Nanobody design against a Winogradskyella MoaD/ThiS family protein

The surface covered by this nanobody (VHH) spanned several strands, the start of a helix and nearby loops of the target, a MoaD/ThiS family protein from Winogradskyella. All structures and effects on binding described here came from calculation, and none from experiment.

Target sequence: MAVIKYYGAIAEAVKCSEEQMAVADLNISDCMALLKEKYNLHALEVSIALNQNLVEMDSTIKLTDSDEIALLPPFAGG

Starting nanobody: DVQLVESGGGLVNPGGSLRLSCAASGRTISDDIVGWFRQAPGKEREFVVAIIDEDYTVDAVSLEGRFTISRDNAKNTVYLQINSLRPEDTAVYYCASQENDPGDFGLGAEDFPYWGQGTLVTVSS

Computed backbone of the complex, before any changes:
Amino acid sequence: MAVIKYYGAIAEAVKCSEEQMAVADLNISDCMALLKEKYNLHALEVSIALNQNLVEMDSTIKLTDSDEIALLPPFAGG
Amino acid sequence: DVQLVESGGGLVNPGGSLRLSCAASGRTISDDIVGWFRQAPGKEREFVVAIIDEDYTVDAVSLEGRFTISRDNAKNTVYLQINSLRPEDTAVYYCASQENDPGDFGLGAEDFPYWGQGTLVTVSS
Repeated sequence: MAVIKYYGAIAEAVKCSEEQMAVADLNISDCMALLKEKYNLHALEVSIALNQNLVEMDSTIKLTDSDEIALLPPFAGG
Repeated sequence: DVQLVESGGGLVNPGGSLRLSCAASGRTISDDIVGWFRQAPGKEREFVVAIIDEDYTVDAVSLEGRFTISRDNAKNTVYLQINSLRPEDTAVYYCASQENDPGDFGLGAEDFPYWGQGTLVTVSS
């Protein structure tokens, strides 16, 4: 299972800093849609890092069980 | 008053390496979110890499892992190691710092209240 890490206001909304998630057959875009619905994050601006590299929210990069995903505050806002 | 002072810039050949330093005074930055930004001539300032906490850093994907941030809390200093330098890396590099406050934390340039004056890196062609 992949590791999902949460930072800043996102960690407060999720109420944890880390969890594991089954990501077989998911890409970044799929994973983000699931997490936003699960935790109702639609009102928060979120940036995503895959294995410590910022990626686009709509990326189709496939996920694996060895991946680390971080939900971060936006890097392009005030 | 808070000061961030960058150093280590200079002229390097392509493929070379540099280590930039950001020394802080007036504030302990060991718990801060610290970022490096850069601004090439005629371009907007862009995010390079940040250290979020002792165990997590994040970088811009376009930099292909060539930029590594580290922190020396004993010296109240943050470093940027730049490897495999390319001419497009030519820019003024800025260190920036913000409090690690969950409700007010962001990674955009506007989220950092403390900035250094910058250090110039020039990669020859």

Residues are numbered sequentially along each chain, not by an antibody scheme. Initially, the binder's CDR2 lay against target Tyr7, Gln52, Leu54, Ala70 and Leu72, while CDR3 reached from target Tyr7, Gly8 and Ala9 to the Pro73–Phe75 loop. Each step mutated the binder and was compared with the reference, the best design up to that point.

Step 1. Pro102Tyr + Asp111Asn changed a proline whose backbone hydrogen-bonded to target Ala9 and an aspartate that grazed target Pro74. Predicted affinity held about level, and the reference stayed. Tyr102 lost the bond and only brushed target Glu12, while Asn111 made no lasting contact, suggesting that neither original contact was essential.

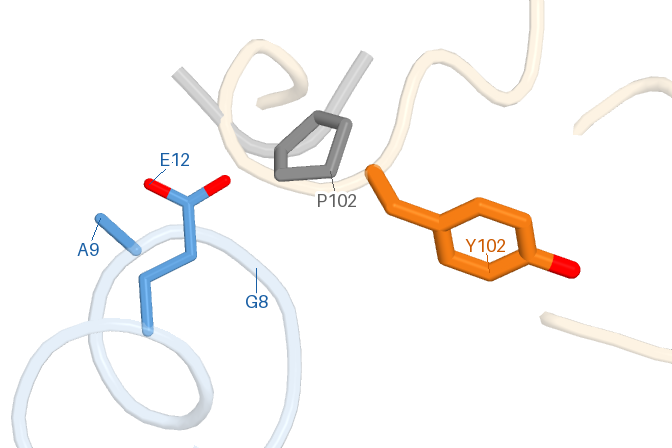
Pro102Tyr near target Gly8, Ala9 and Glu12, with the old side chain gray, the new one orange and target residues blue. These views use one predicted model apiece and draw its polar contacts as dashes; only those that persist from model to model count as bonds in the text.

Step 2. Gly108Arg added a side chain to a CDR3 residue that had a backbone hydrogen bond with target Pro74. Predicted affinity rose, making this the reference. Arg108 kept the bond, formed a salt bridge with target Glu45 and lay along Pro74, Phe75 and Ala76. Charge pairing and added packing probably outweighed binder Leu107's lost contact with target Leu72.

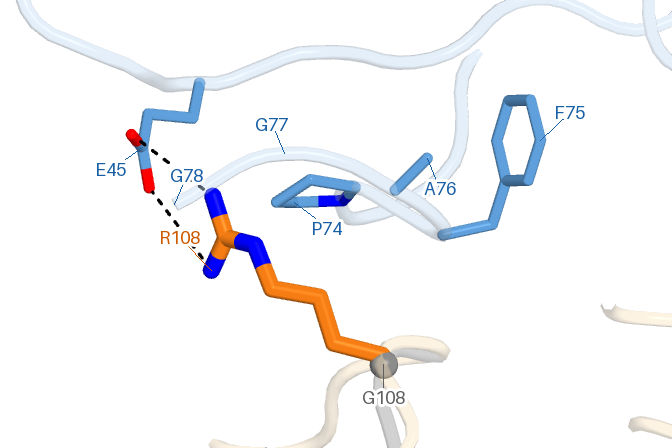
Gly108Arg with target Glu45, Pro74, Phe75 and Ala76.

Step 3. In Ile52Leu + Gly103Glu + Leu107Ile, the isoleucine had rested on target Tyr7, the glycine had skimmed target Gly8, Ala9 and Glu12, and the leucine had touched target Phe75 and bonded to Pro74's backbone. Predicted affinity fell, so the set was dropped. Leu52 still met Tyr7, but Glu103 placed a negative charge beside Glu12, and Ile107 exchanged the loop contacts for target Leu54. Repulsion and the lost backbone bond were both plausible causes.

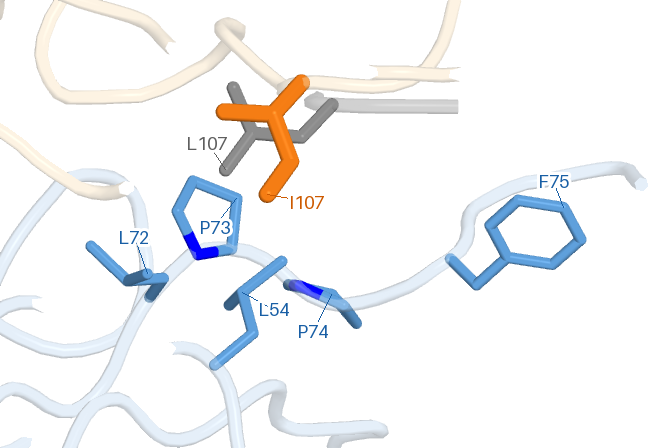
Leu107Ile with target Leu54, Pro74 and Phe75.

Step 4. Tyr56Phe + Leu107Phe + Arg108Glu altered the tyrosine lying on target Tyr7, Gln52 and Ala70, the leucine holding target Pro74 and Phe75, and the arginine paired with target Glu45. Predicted affinity fell steeply, and the reference stood. No reliable bound arrangement emerged, leaving no contacts to inspect. An acid facing Glu45 could have been unfavorable, but its effect was not isolated.

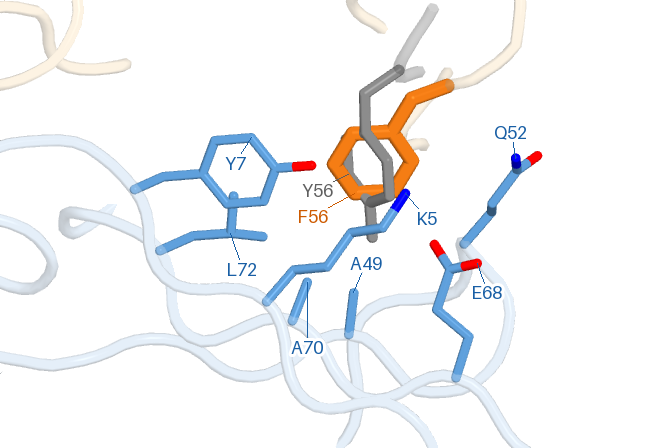
Tyr56Phe with target Tyr7, Gln52 and Ala70.

Step 5. Tyr56Phe + Asp59Gly + Phe105Asn combined that same tyrosine mutation with changes to an aspartate hydrogen-bonded to target Gln52, Asn53 and Leu54 and a phenylalanine covering target Tyr7, Gly8 and Pro73. The design was discarded after a large fall in predicted affinity. Again the binder could not be placed with confidence. Glycine may have loosened CDR2, and asparagine removed an aromatic surface. Tyr56Phe was common to both uncertain models but was never tested alone.

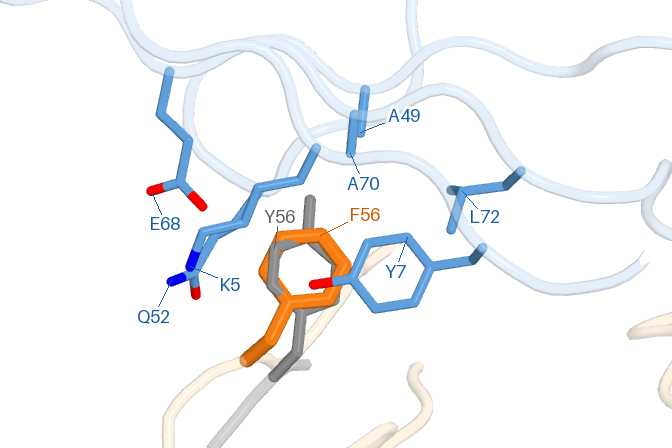
Tyr56Phe beside target Lys5, Tyr7, Gln52 and Ala70.

Step 6. Pro102Gly + Gly103Tyr + Arg108Leu replaced two residues lightly touching target Gly8 and Ala9, plus the arginine bridging to target Glu45. Predicted affinity fell, and none was kept. Tyr103 settled against target Gly8, Ala11 and Glu12 and bonded to Ala9's backbone, while Gly102 lost contact. Leu108 retained the loop contacts without the salt bridge. That loss, or extra flexibility from glycine, may have outweighed the new packing.

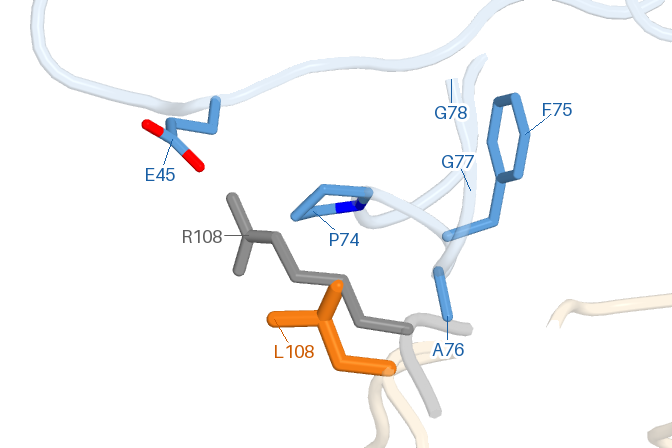
Arg108Leu with target Glu45, Pro74, Phe75 and Ala76.

Step 7. Thr57Ser + Phe105Trp trimmed a threonine hydrogen-bonded to target Gln52 and enlarged the ring over target Tyr7, Gly8 and Pro73. Both entered the reference, as predicted affinity rose. Each new residue had the same partners as its predecessor, so the contacts did not explain the gain, though tryptophan's broader ring may have covered the patch more fully.

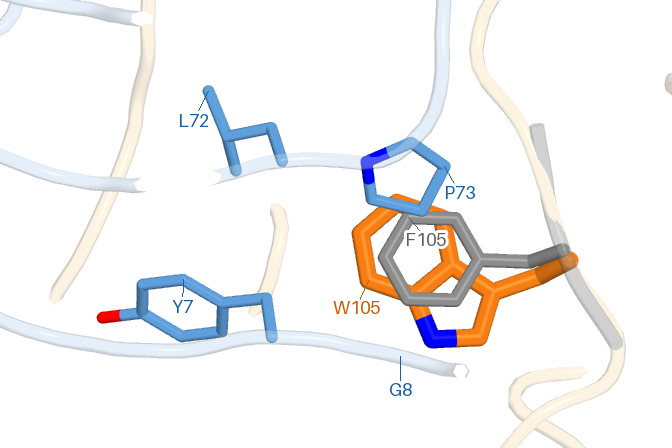
Phe105Trp with target Tyr7, Gly8 and Pro73.

Step 8. Asp59Ser + Ala109Leu changed an aspartate paired through its backbone with target Gln52 and Leu54, and an alanine with no persistent contact. Predicted affinity rose, and the pair was carried forward. Ser59 preserved the backbone pairing, Leu109 reached target Ala76, and binder Leu107 gained a backbone bond to Ala76. A firmer hold on that loop was a likely reason, although the mutations were not separated.

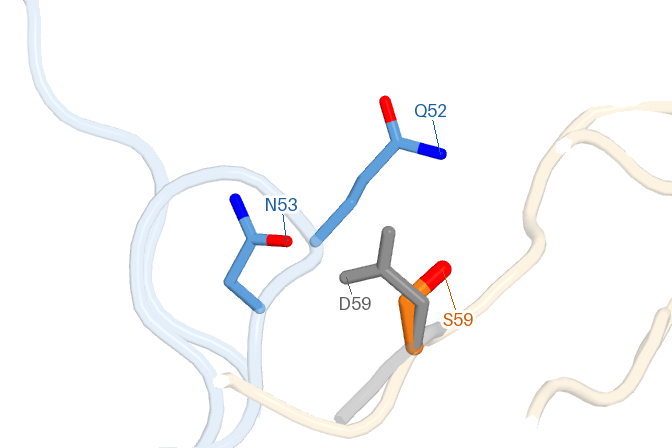
Asp59Ser with target Gln52 and Asn53.

Step 9. Asp31Thr + Pro102Tyr + Gly103Tyr involved a CDR1 residue without steady target contact and two CDR3 residues that brushed target Glu12, the glycine also skimming Gly8 and Ala9. A rise in predicted affinity made this the reference. Thr31 remained unengaged and Tyr102 just grazed Gly8, whereas Tyr103 lay on target Gly8, Ala11 and Glu12 and bonded to Ala9's backbone. The contacts pointed to Tyr103, but step 6 showed that it did not guarantee a gain.

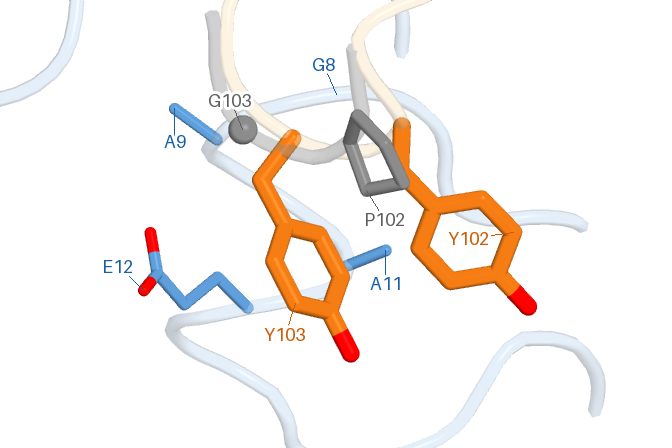
Gly103Tyr and Pro102Tyr with target Gly8, Ala9, Ala11 and Glu12.

Step 10. Ser57His put a ring in place of the serine hydrogen-bonded to target Gln52. Predicted affinity scarcely moved, and serine stayed. Histidine kept the same bonding, suggesting that polarity mattered more here than size.

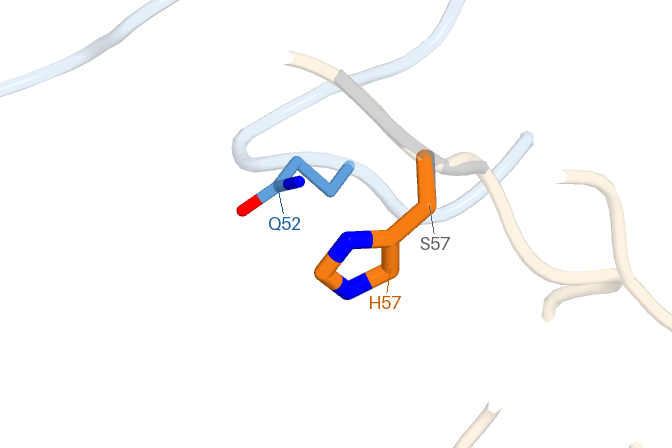
Ser57His with target Gln52.

Step 11. Tyr103Ile + Arg108Leu replaced the tyrosine spanning target Gly8, Ala9, Ala11 and Glu12 and the arginine touching target Glu45, Pro74 and Phe75. With predicted affinity essentially unchanged, the reference remained. Ile103 lost Ala11 but kept the Ala9 backbone bond. Leu108 gave up the salt bridge, kept the packing and made a backbone bond to Pro74 that Arg108 no longer showed. The salt bridge thus seemed dispensable in this setting.

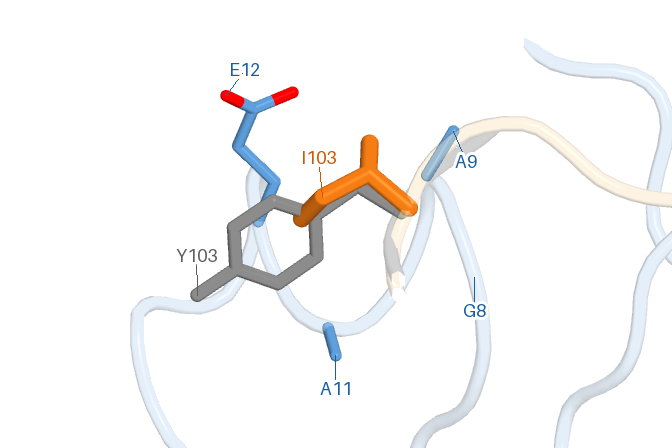
Tyr103Ile with target Gly8, Ala9, Ala11 and Glu12.

Step 12. Tyr56Glu + Arg108Glu substituted acids for the ring on target Tyr7, Gln52 and Ala70 and for the partner of target Glu45. Predicted affinity fell, and both were rejected. Glu56 formed a salt bridge with target Lys5 but sat near target Glu68 and left Tyr7 and Ala70. Glu108 faced Glu45, and binder Ser57 lost its bonds to Gln52. Repulsion and lost contacts probably exceeded the new bridge's value.

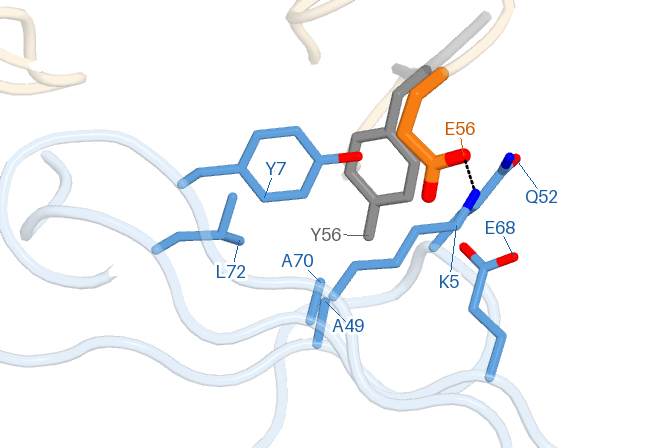
Tyr56Glu with target Lys5, Tyr7, Gln52, Glu68 and Ala70.

Step 13. Tyr103Met changed only the tyrosine resting on target Gly8, Ala11 and Glu12 and bonded to Ala9's backbone. Predicted affinity fell, so tyrosine was retained. Methionine still touched Gly8 and Glu12 but lost Ala11 and the backbone bond. Since Ile103 had also lost Ala11 yet kept that bond, the bond looked the more important, although step 11 included another mutation.

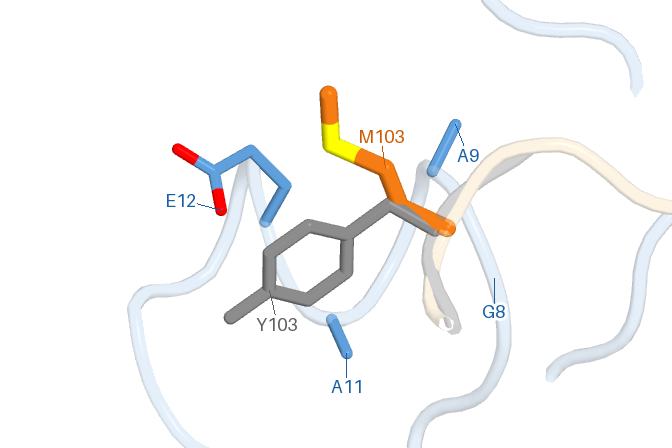
Tyr103Met with target Gly8, Ala9, Ala11 and Glu12.

Step 14. Trp105Phe + Arg108Gly restored the starting residues in place of the tryptophan over target Tyr7, Gly8 and Pro73 and the arginine meeting target Glu45, Pro74 and Phe75. Predicted affinity fell and the reference was kept. Phe105 had the same partners, but Gly108 had no salt bridge and only skimmed the loop, although binder Phe37 now touched target Ala76. The loss agreed with step 2, and the smaller ring may have contributed.

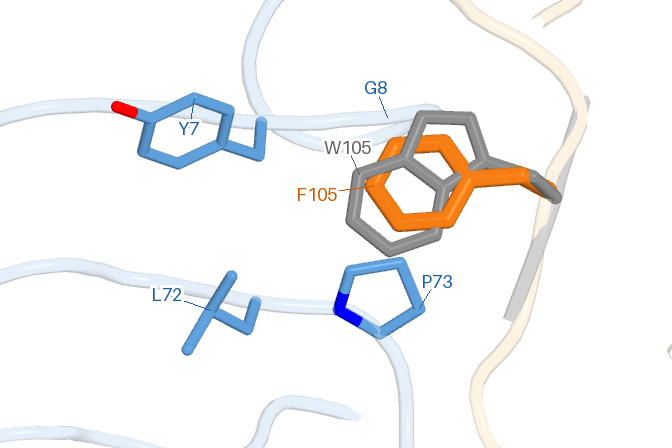
Trp105Phe with target Tyr7, Gly8 and Pro73.

Step 15. Tyr56His + Leu107Trp changed the tyrosine on target Tyr7, Gln52 and Ala70 and the leucine that touched target Phe75 and bonded to the backbone of Pro74 and Ala76. Predicted affinity fell sharply, and neither was adopted. His56 left its patch to hydrogen-bond with target Lys5. Trp107 spread across target Leu72 through Phe75 and added a bond to Pro73, and binder Val61 met target Asn53. However, binder Phe47, Ser57 and Tyr103 lost backbone bonds to Ala76, Gln52 and Ala9, respectively, suggesting that local gains came with a shift of the whole binder.

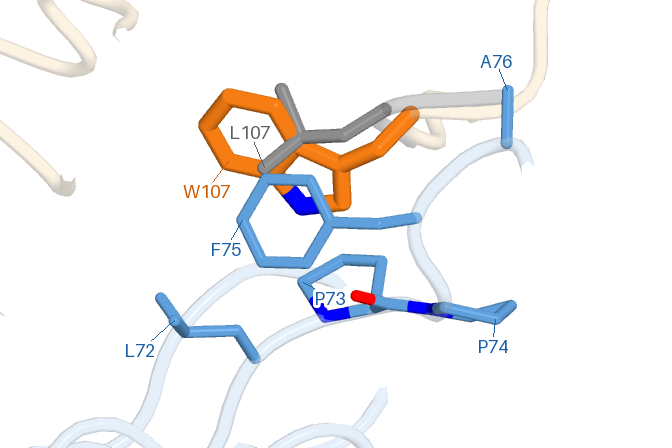
Leu107Trp with target Leu72, Pro73, Pro74, Phe75 and Ala76.

Step 16. Asp53Leu + Ser57Phe put hydrophobic side chains in place of an aspartate grazing target Tyr7 and the serine bonded to target Gln52. The reference stayed, because predicted affinity fell. Leu53 added nothing, and Phe57 bonded to Gln52 only through its backbone. Binder Ile52, Tyr56 and Phe47 also lost their respective contacts with target Tyr7, Ala70 and Ala76, consistent with a less settled CDR2.

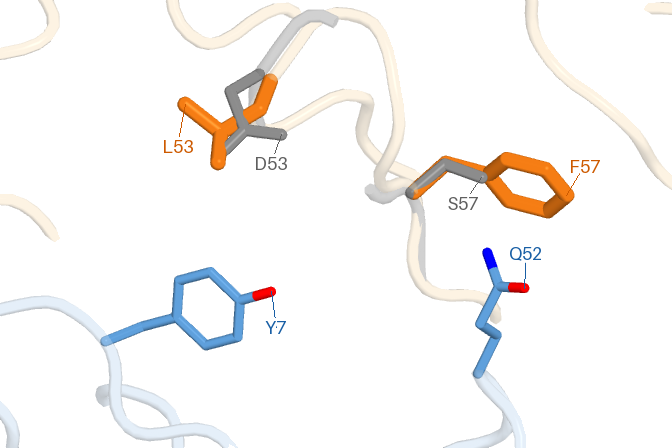
Ser57Phe and Asp53Leu with target Tyr7 and Gln52.

Step 17. Ser57Thr + Arg108Trp altered the serine bonded to target Gln52 and the arginine paired with target Glu45. Predicted affinity fell by a wide margin, and both were discarded. Thr57 kept the Gln52 bonds. Trp108 lay on target Pro74, Phe75 and Ala76 without a salt bridge, while binder Phe47 and Leu109 lost their hold on Ala76. Because leucine had been tolerated in step 11, crowding by tryptophan seemed likelier than lost charge alone.

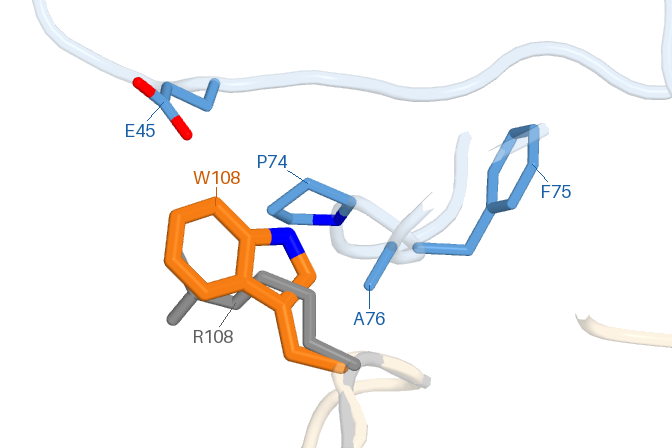
Arg108Trp with target Glu45, Pro74, Phe75 and Ala76.

The best design was the reference from step 9, carrying Asp31Thr + Thr57Ser + Asp59Ser + Pro102Tyr + Gly103Tyr + Phe105Trp + Gly108Arg + Ala109Leu. Its predicted affinity was far above the start's, and its interface was modelled with confidence.

Final nanobody: DVQLVESGGGLVNPGGSLRLSCAASGRTISTDIVGWFRQAPGKEREFVVAIIDEDYSVSAVSLEGRFTISRDNAKNTVYLQINSLRPEDTAVYYCASQENDYYDWGLRLEDFPYWGQGTLVTVSS

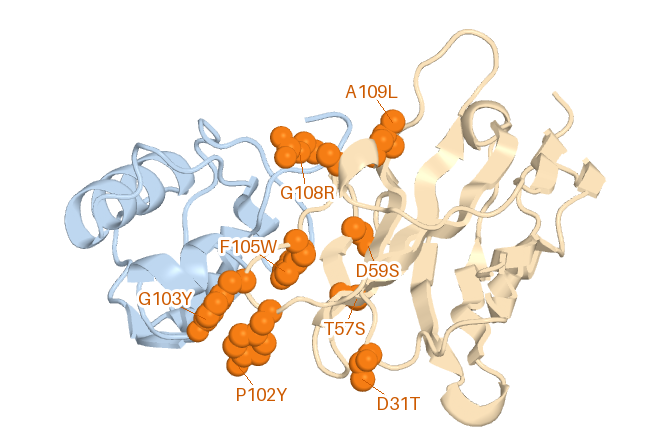
The final complex, with the target pale blue, the binder pale orange and side chains that differ from the start as orange spheres.

On the target's strands and the Gln52–Leu54 loop, the predictions favored tyrosine at binder position 56, a hydrogen-bonding side chain at 57 and preserved backbone pairing at 59, where serine sufficed. Hydrophobic binder residues Phe47, Ile52, Val58 and Val61 together covered target Tyr7, Leu54 and Leu72. Near the helix, the predictions favored a large aromatic at binder 105 and a residue at 103, such as tyrosine, that kept the backbone bond to target Ala9. Along target Pro74–Ala76, they favored leucines at binder 107 and 109 and arginine at 108 facing Glu45, with leucine a possible alternative there.

Designs with acids near target Glu12, Glu45 or Glu68, aromatics at binder 107 or 108, or any tested replacement of Tyr56 all had lower predicted affinity, though each carried several mutations. Overall, the predictions favored added packing that left the backbone hydrogen bonds across the interface largely intact.